Interviewer: The target is a thioredoxin from Zetaproteobacteria, and the starting design is a 69-residue minibinder.

Target: MSESPQVYPCLQCGVLNRIPAGVSMGSIRCGRCKKDVFPAHAVAITDANFTDRIMHSPLPVLVDFWAAWCGPCRMVAPVLEKLAQQFHGQLLVAKVDVDANPQLSSRFQIRSIPTMMFFRNGKTVDTMHGALPEAELRNYCLRMLQQS

Starting design: MHPLLEEGMRIFREIFEIAVKRGDYELELLVQEARKIYYEVLVEKEGVSEEEVEEEVRRDREFKKRVAQ

Predicted structure:
Amino acid sequence: MSESPQVYPCLQCGVLNRIPAGVSMGSIRCGRCKKDVFPAHAVAITDANFTDRIMHSPLPVLVDFWAAWCGPCRMVAPVLEKLAQQFHGQLLVAKVDVDANPQLSSRFQIRSIPTMMFFRNGKTVDTMHGALPEAELRNYCLRMLQQS
Amino acid sequence: MHPLLEEGMRIFREIFEIAVKRGDYELELLVQEARKIYYEVLVEKEGVSEEEVEEEVRRDREFKKRVAQ
Repeated sequence: MSESPQVYPCLQCGVLNRIPAGVSMGSIRCGRCKKDVFPAHAVAITDANFTDRIMHSPLPVLVDFWAAWCGPCRMVAPVLEKLAQQFHGQLLVAKVDVDANPQLSSRFQIRSIPTMMFFRNGKTVDTMHGALPEAELRNYCLRMLQQS
Repeated sequence: MHPLLEEGMRIFREIFEIAVKRGDYELELLVQEARKIYYEVLVEKEGVSEEEVEEEVRRDREFKKRVAQ
């Protein structure tokens, strides 16, 4: 099994940055754009960058599969932003628009939305269907972050 | 198209339209879950292929985009 990558693309500008061992992921600044490499907000992920950004993430990732036509998806979106802020440096919150990203939708056989998948070390750890209330989703993230 | 897939498509789309018209997000979630389970049964028990389901999922999303305009 390979170790965590020594380099990772800034989630804001895409430029590769070295990820030092033993530092908080929330404190890493991009050498080029000077912003957080791992921001405190949800990030949009696409067919083109999923592997580099999610599968190679040094952080656990919560991925939300959504679409603009989906009412419940719009209800959960502000909750995901709050969780990205709360768990900054501990959890990466990502969003995939299934209408714009058919390859990911097919790859993960997304048949209902919202669907959330939790990734750790390049592997799907759990899949959750539907939209949980904020407290339940926060508790879910806490449980998943405590599991190794 | 497999007859049960076509029948489910018509029913689930009608329910989705009702959910959107009413702003009933709980119904919107339930009909999606019901549809997902129904298609799993069709693949498992009725000889519907995964490819047929994927194609219908794509058509259903185009339908939902139009409804939500």

How does it sit?

Designer: The binder's second helix lies against the target's Gly71, Pro72, Met75 and Arg111 to Ile113. Its third helix runs from the target's Arg111 to Trp69, which Phe16 on the first helix also touches. All structures and outcomes here are computer predictions, untested by experiment.

Interviewer: What does E54R do?

Designer: It is predicted to diminish binding sharply. The binder's Glu54 forms a salt bridge with the target's Arg111, and with arginine there, no reliable pose emerges. Attraction probably gives way to repulsion.

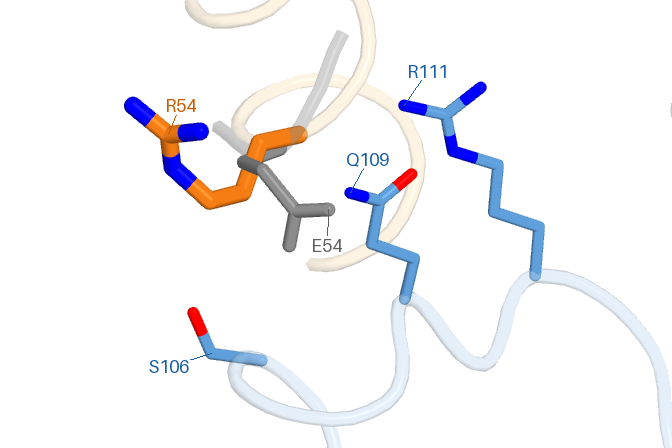
E54R near the target's Ser106, Gln109 and Arg111, with the old side chain gray, the new one orange and target residues blue. These views use one predicted model apiece and draw its polar contacts as dashes; the description keeps to bonds found in a majority of the models.

Interviewer: And L29I with E54K?

Designer: This variant is far inferior by the score and cannot be placed with confidence. Leu29 normally rests on the target's Pro72. Lysine puts positive charge at 54 again, which could be explanation enough, but the isoleucine's share is unknown.

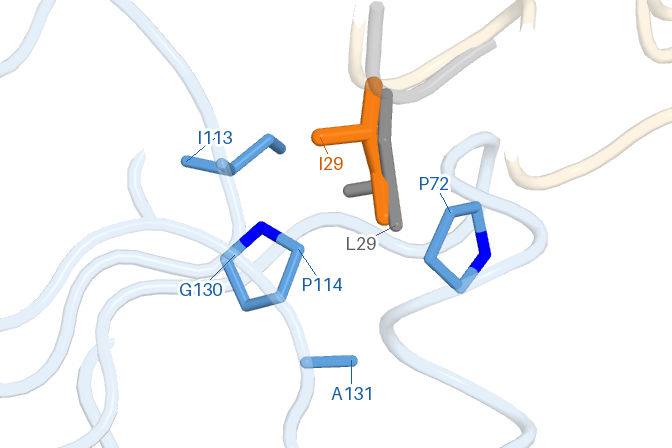
L29I beside the target's Pro72, Ile113, Pro114, Gly130 and Ala131.

Interviewer: What about E54Q?

Designer: It is expected to reduce affinity. Neutral Gln54 loses the salt bridge and only grazes the target's Gln109 and Arg111, while the binder's Lys36 also leaves Arg111. Removing the charge seems less costly than reversing it.

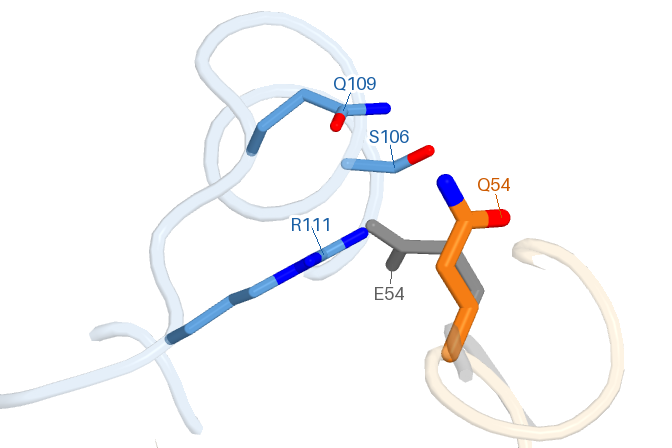
E54Q with the target's Ser106, Gln109 and Arg111.

Interviewer: How does K65R fare?

Designer: It is predicted to boost binding and becomes the parent, the design that further mutations build on. Like lysine, Arg65 lies against the target's Trp69 and Asp99, but it adds a salt bridge to Asp99. Its longer side chain and broad charged tip probably reach the carboxylate better.

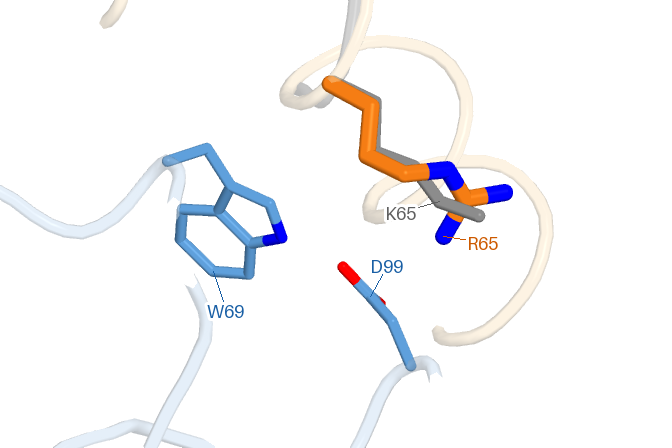
K65R next to the target's Trp69 and Asp99.

Interviewer: What happens with E28I and K64E?

Designer: Together they are expected to reduce affinity greatly, and the pose becomes uncertain. The parent's Glu28 touches the target's Pro72 and hydrogen-bonds to the Gly71 backbone, a bond an isoleucine side chain cannot make. Lys64 packs against the target's Trp69, whose ring may suit glutamate less. Either mutation could be responsible.

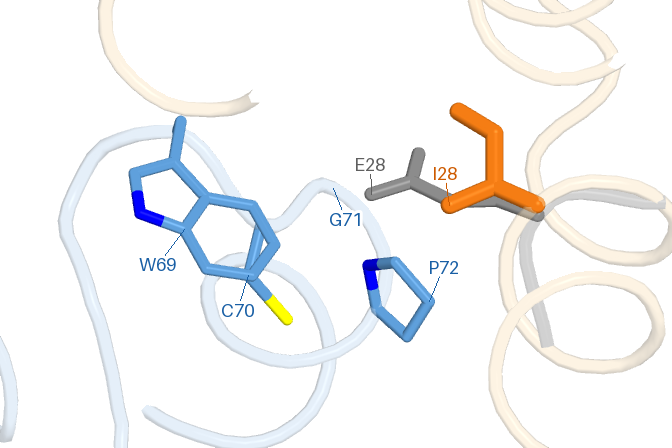
E28I, overlaid on the parent's pose, near the target's Trp69, Cys70, Gly71 and Pro72.

Interviewer: And E33N with K64F?

Designer: The pair is superior by the score, so both carry forward. Position 33 has no lasting target contact before or after. Phe64 keeps lysine's contact with the target's Trp69, plausibly gaining from ring against ring, though neither mutation is isolated. The binder's Gln32 gains packing against Trp69 and Ile113, and Lys36 against Ser112. Arg65 loses its packing on Asp99 but keeps the salt bridge.

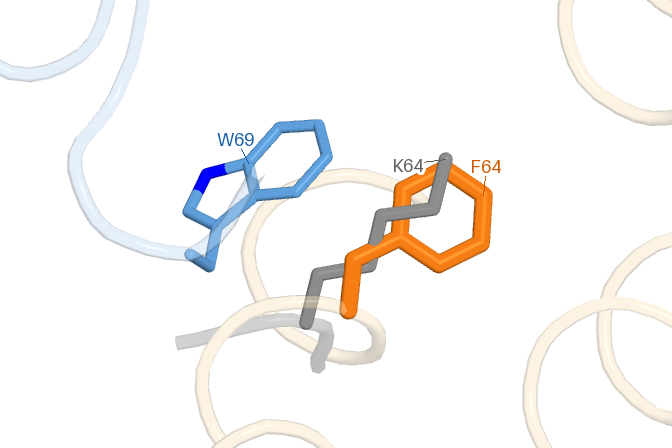
K64F beside the target's Trp69.

Interviewer: What does L29D do?

Designer: Predicted binding is essentially unchanged, so the parent stays. Asp29 keeps leucine's contact with the target's Pro72, adds Gly130 and hydrogen-bonds to the Ala131 backbone. However, the binder's Tyr25 comes off Pro72, and the gains and losses may cancel.

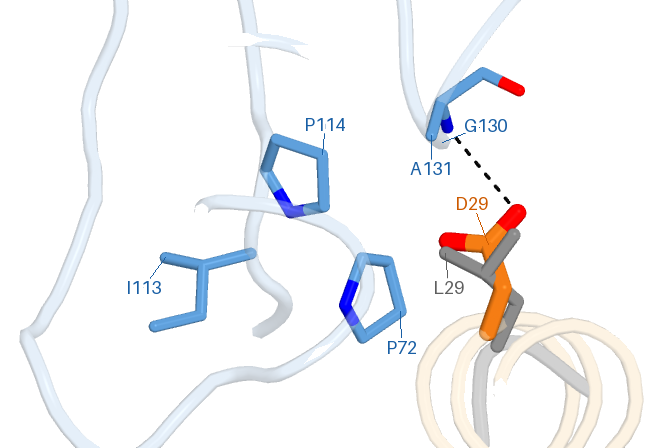
L29D among the target's Pro72, Ile113, Pro114, Gly130 and Ala131.

Interviewer: How about R65L?

Designer: By the score, it is inferior. Leu65 still touches the target's Trp69 but cannot form a salt bridge with Asp99, and the binder's Lys36 loses Ser112. Hydrophobic contact alone apparently cannot replace the charge pair.

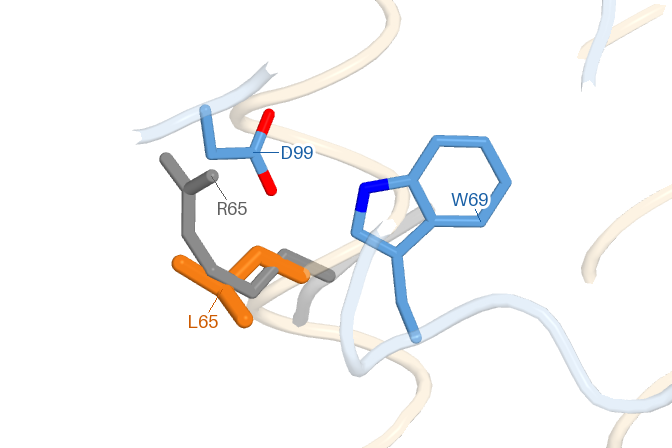
R65L near the target's Trp69 and Asp99.

Interviewer: What of V57D with F64L?

Designer: They are predicted to diminish binding severely, leaving no dependable pose. In the parent, Val57 packs against the target's Arg111 and Phe64 against Trp69. Aspartate might seem a match for arginine, but this spot may need a nonpolar surface. Losing the ring at 64 could equally be the cause.

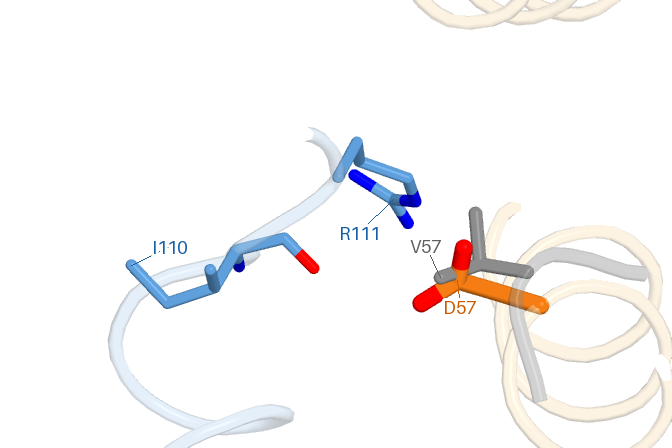
V57D beside the target's Ile110 and Arg111.

Interviewer: And Y25Q with E40R?

Designer: This variant is far inferior by the score, with no convincing placement. Tyr25 normally covers the target's Gly71, Pro72 and Met75, while Glu40 just brushes Arg111. Losing that aromatic cover and bringing positive charge near Arg111 could both hurt.

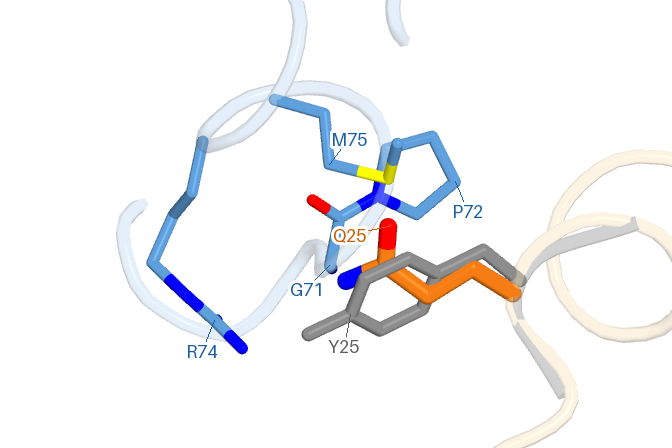
Y25Q, superimposed on the parent's pose, with the target's Gly71, Pro72, Arg74 and Met75.

Interviewer: What does E50R do alone?

Designer: It is expected to reduce affinity markedly. Glu50 hydrogen-bonds to the target's Gln109 and forms a salt bridge with Arg111. Arg50 loses both and sits close to Arg111, probably repelling it. The binder's Lys36 also loses Arg111, and Gln32 loses Trp69.

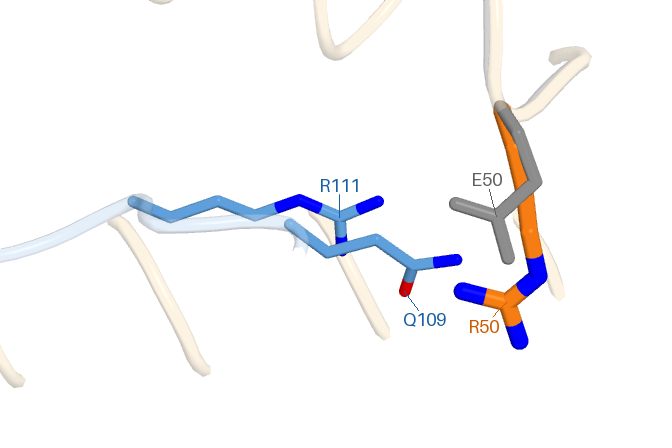
E50R near the target's Gln109 and Arg111.

Interviewer: How do Y25E and F64I fare?

Designer: They are predicted to diminish binding greatly. Glu25 still touches the target's Gly71, Pro72 and Met75, and Ile64 still touches Trp69. The binder's Arg65 regains packing on Asp99, but Gln32 loses Trp69, and Lys36 loses Arg111 and Ser112. Both mutations remove a ring, so the same neighbors may be covered less well, though I cannot divide the blame.

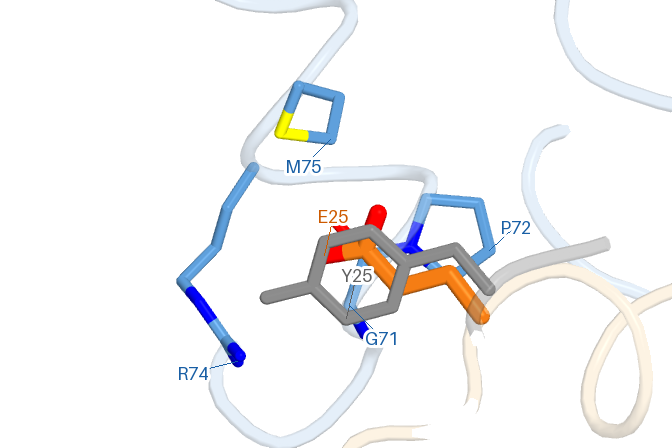
Y25E with the target's Gly71, Pro72, Arg74 and Met75.

Interviewer: What about L29D with E40D?

Designer: This pair is expected to enhance affinity and becomes the parent. Asp29 again touches the target's Pro72 and Gly130 and bonds to the Ala131 backbone. Asp40 forms a salt bridge with Arg111, which the longer glutamate hardly reaches. The binder's Tyr25 loses Pro72, and Gln32 loses packing on Trp69 and Ile113. Since L29D alone changes little, the new bridge probably tips the balance, although the two may cooperate.

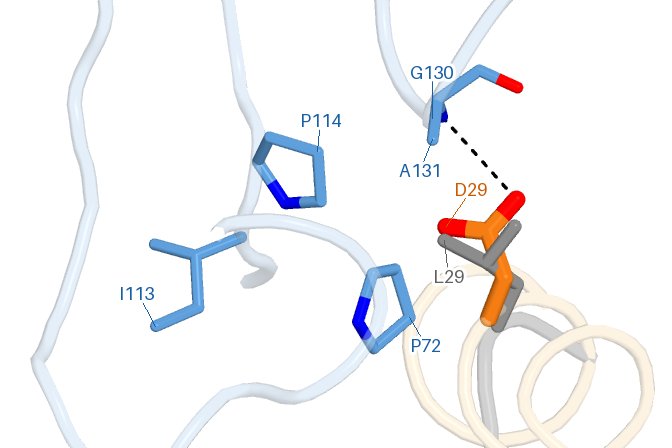
L29D near the target's Pro72, Ile113, Pro114, Gly130 and Ala131.

Interviewer: And Q32E with R61F?

Designer: The score rates this far inferior, and the pose is unresolved. The parent's Gln32 touches the target's Ser112 and hydrogen-bonds to the Ile113 backbone. Arg61 packs against the target's Trp69 and Val98 and bonds to Ser105 and the Ile110 backbone. Neither glutamate nor phenylalanine has a side-chain hydrogen-bond donor, so either site could suffer.

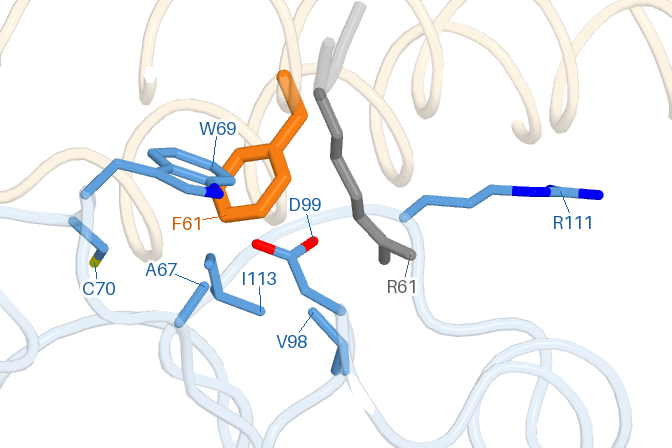
R61F, laid onto the parent's pose, among the target's Ala67, Trp69, Cys70, Val98, Asp99, Arg111 and Ile113.

Interviewer: What happens with R61N?

Designer: It is predicted to diminish binding. Asn61 keeps the target's Trp69 but loses Val98 and the bonds to Ser105 and Ile110, although the binder's Gln32 regains Trp69. Asparagine is probably too short to span this site.

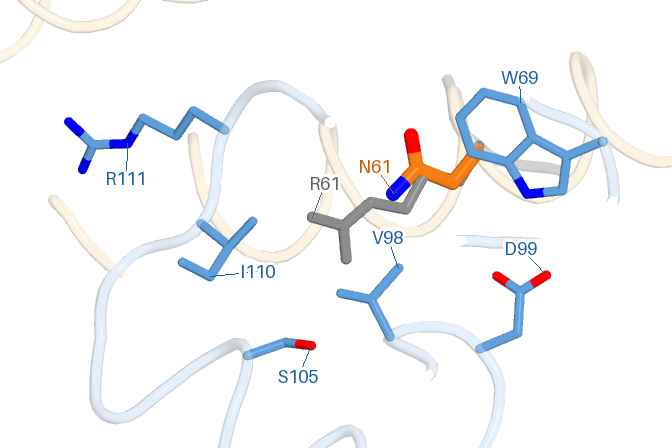
R61N with the target's Trp69, Val98, Asp99, Ser105, Ile110 and Arg111.

Interviewer: How about K36N with V43K?

Designer: A large reduction in affinity is expected. Lys36 packs against the target's Arg111, Ser112 and His129, whereas Asn36 keeps Arg111, bonds to Ser112 and loses His129. Val43 only skims Arg111, but Lys43 brings a like charge close to it. The binder's Tyr25 regains Pro72, while Glu50 loses its Gln109 bond and Glu54 its packing on Ser106. Repulsion is a plausible cause, but the shorter residue at 36 may contribute.

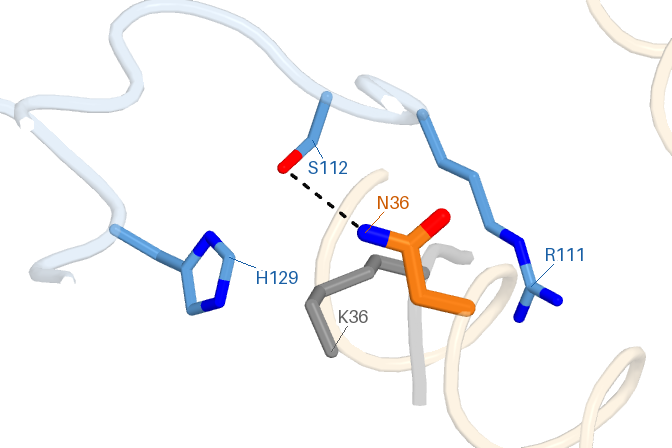
K36N beside the target's Arg111, Ser112 and His129.

Interviewer: And V53I with E54Q?

Designer: The variant is about level by the score, so the parent stays. Ile53 packs against the target's Arg111 as valine does. In this parent, Glu54 bonds to the target's Ser106 instead of bridging to Arg111, and Gln54 makes only glancing contacts nearby. The binder's Glu50 trades its Gln109 bond for packing. The charge at 54 may matter less now that Asp40 pairs with Arg111, or isoleucine may compensate.

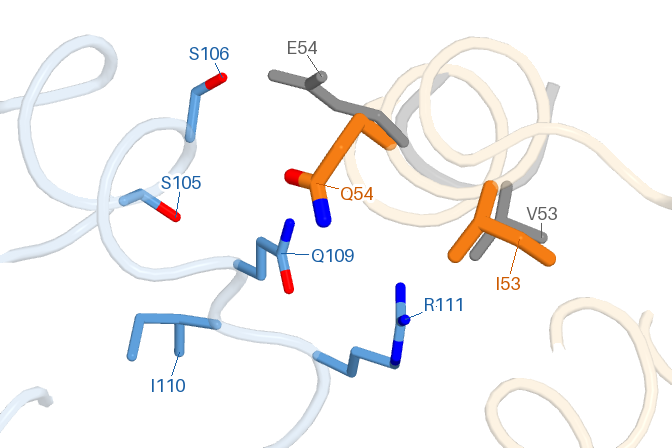
E54Q and V53I near the target's Ser105, Ser106, Gln109, Ile110 and Arg111.

Interviewer: Which design is best overall?

Designer: The one carrying L29D, E33N, E40D, K64F and K65R. It is far superior to the start by the score, and its interface is predicted with confidence.

Final design: MHPLLEEGMRIFREIFEIAVKRGDYELEDLVQNARKIYYDVLVEKEGVSEEEVEEEVRRDREFFRRVAQ

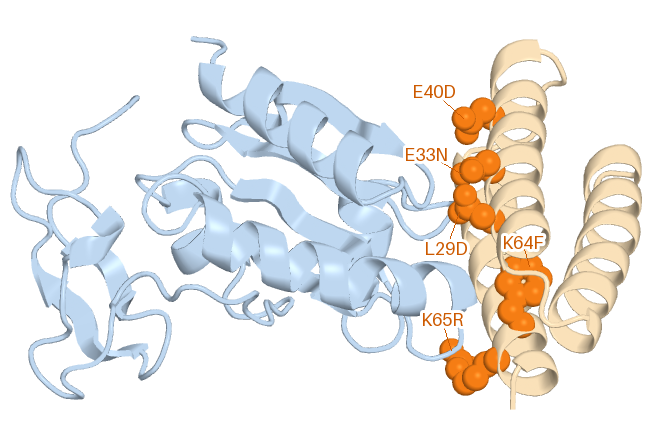
The final complex, with the target pale blue, the binder pale orange and side chains that differ from the start as orange spheres.

Interviewer: So what does this target want from a binder?

Designer: Around the target's Arg111, the predictions favor acids at binder positions 40 and 50, nonpolar packing at 53 and probably 57, and glutamate at 54, where glutamine can be tolerated. Around its Trp69, they favor Arg61 for reach and hydrogen bonds, Arg65 to pair with Asp99, and probably an aromatic ring at 64.

With less certainty, they support keeping the binder's Tyr25 over Gly71 and Met75, Lys36 along Arg111, Ser112 and His129, and polar side chains at 28, 29 and 32 to meet the target's backbone. They disfavor shortening Arg61, removing the charge at 65 and, most consistently, adding positive charge near Arg111.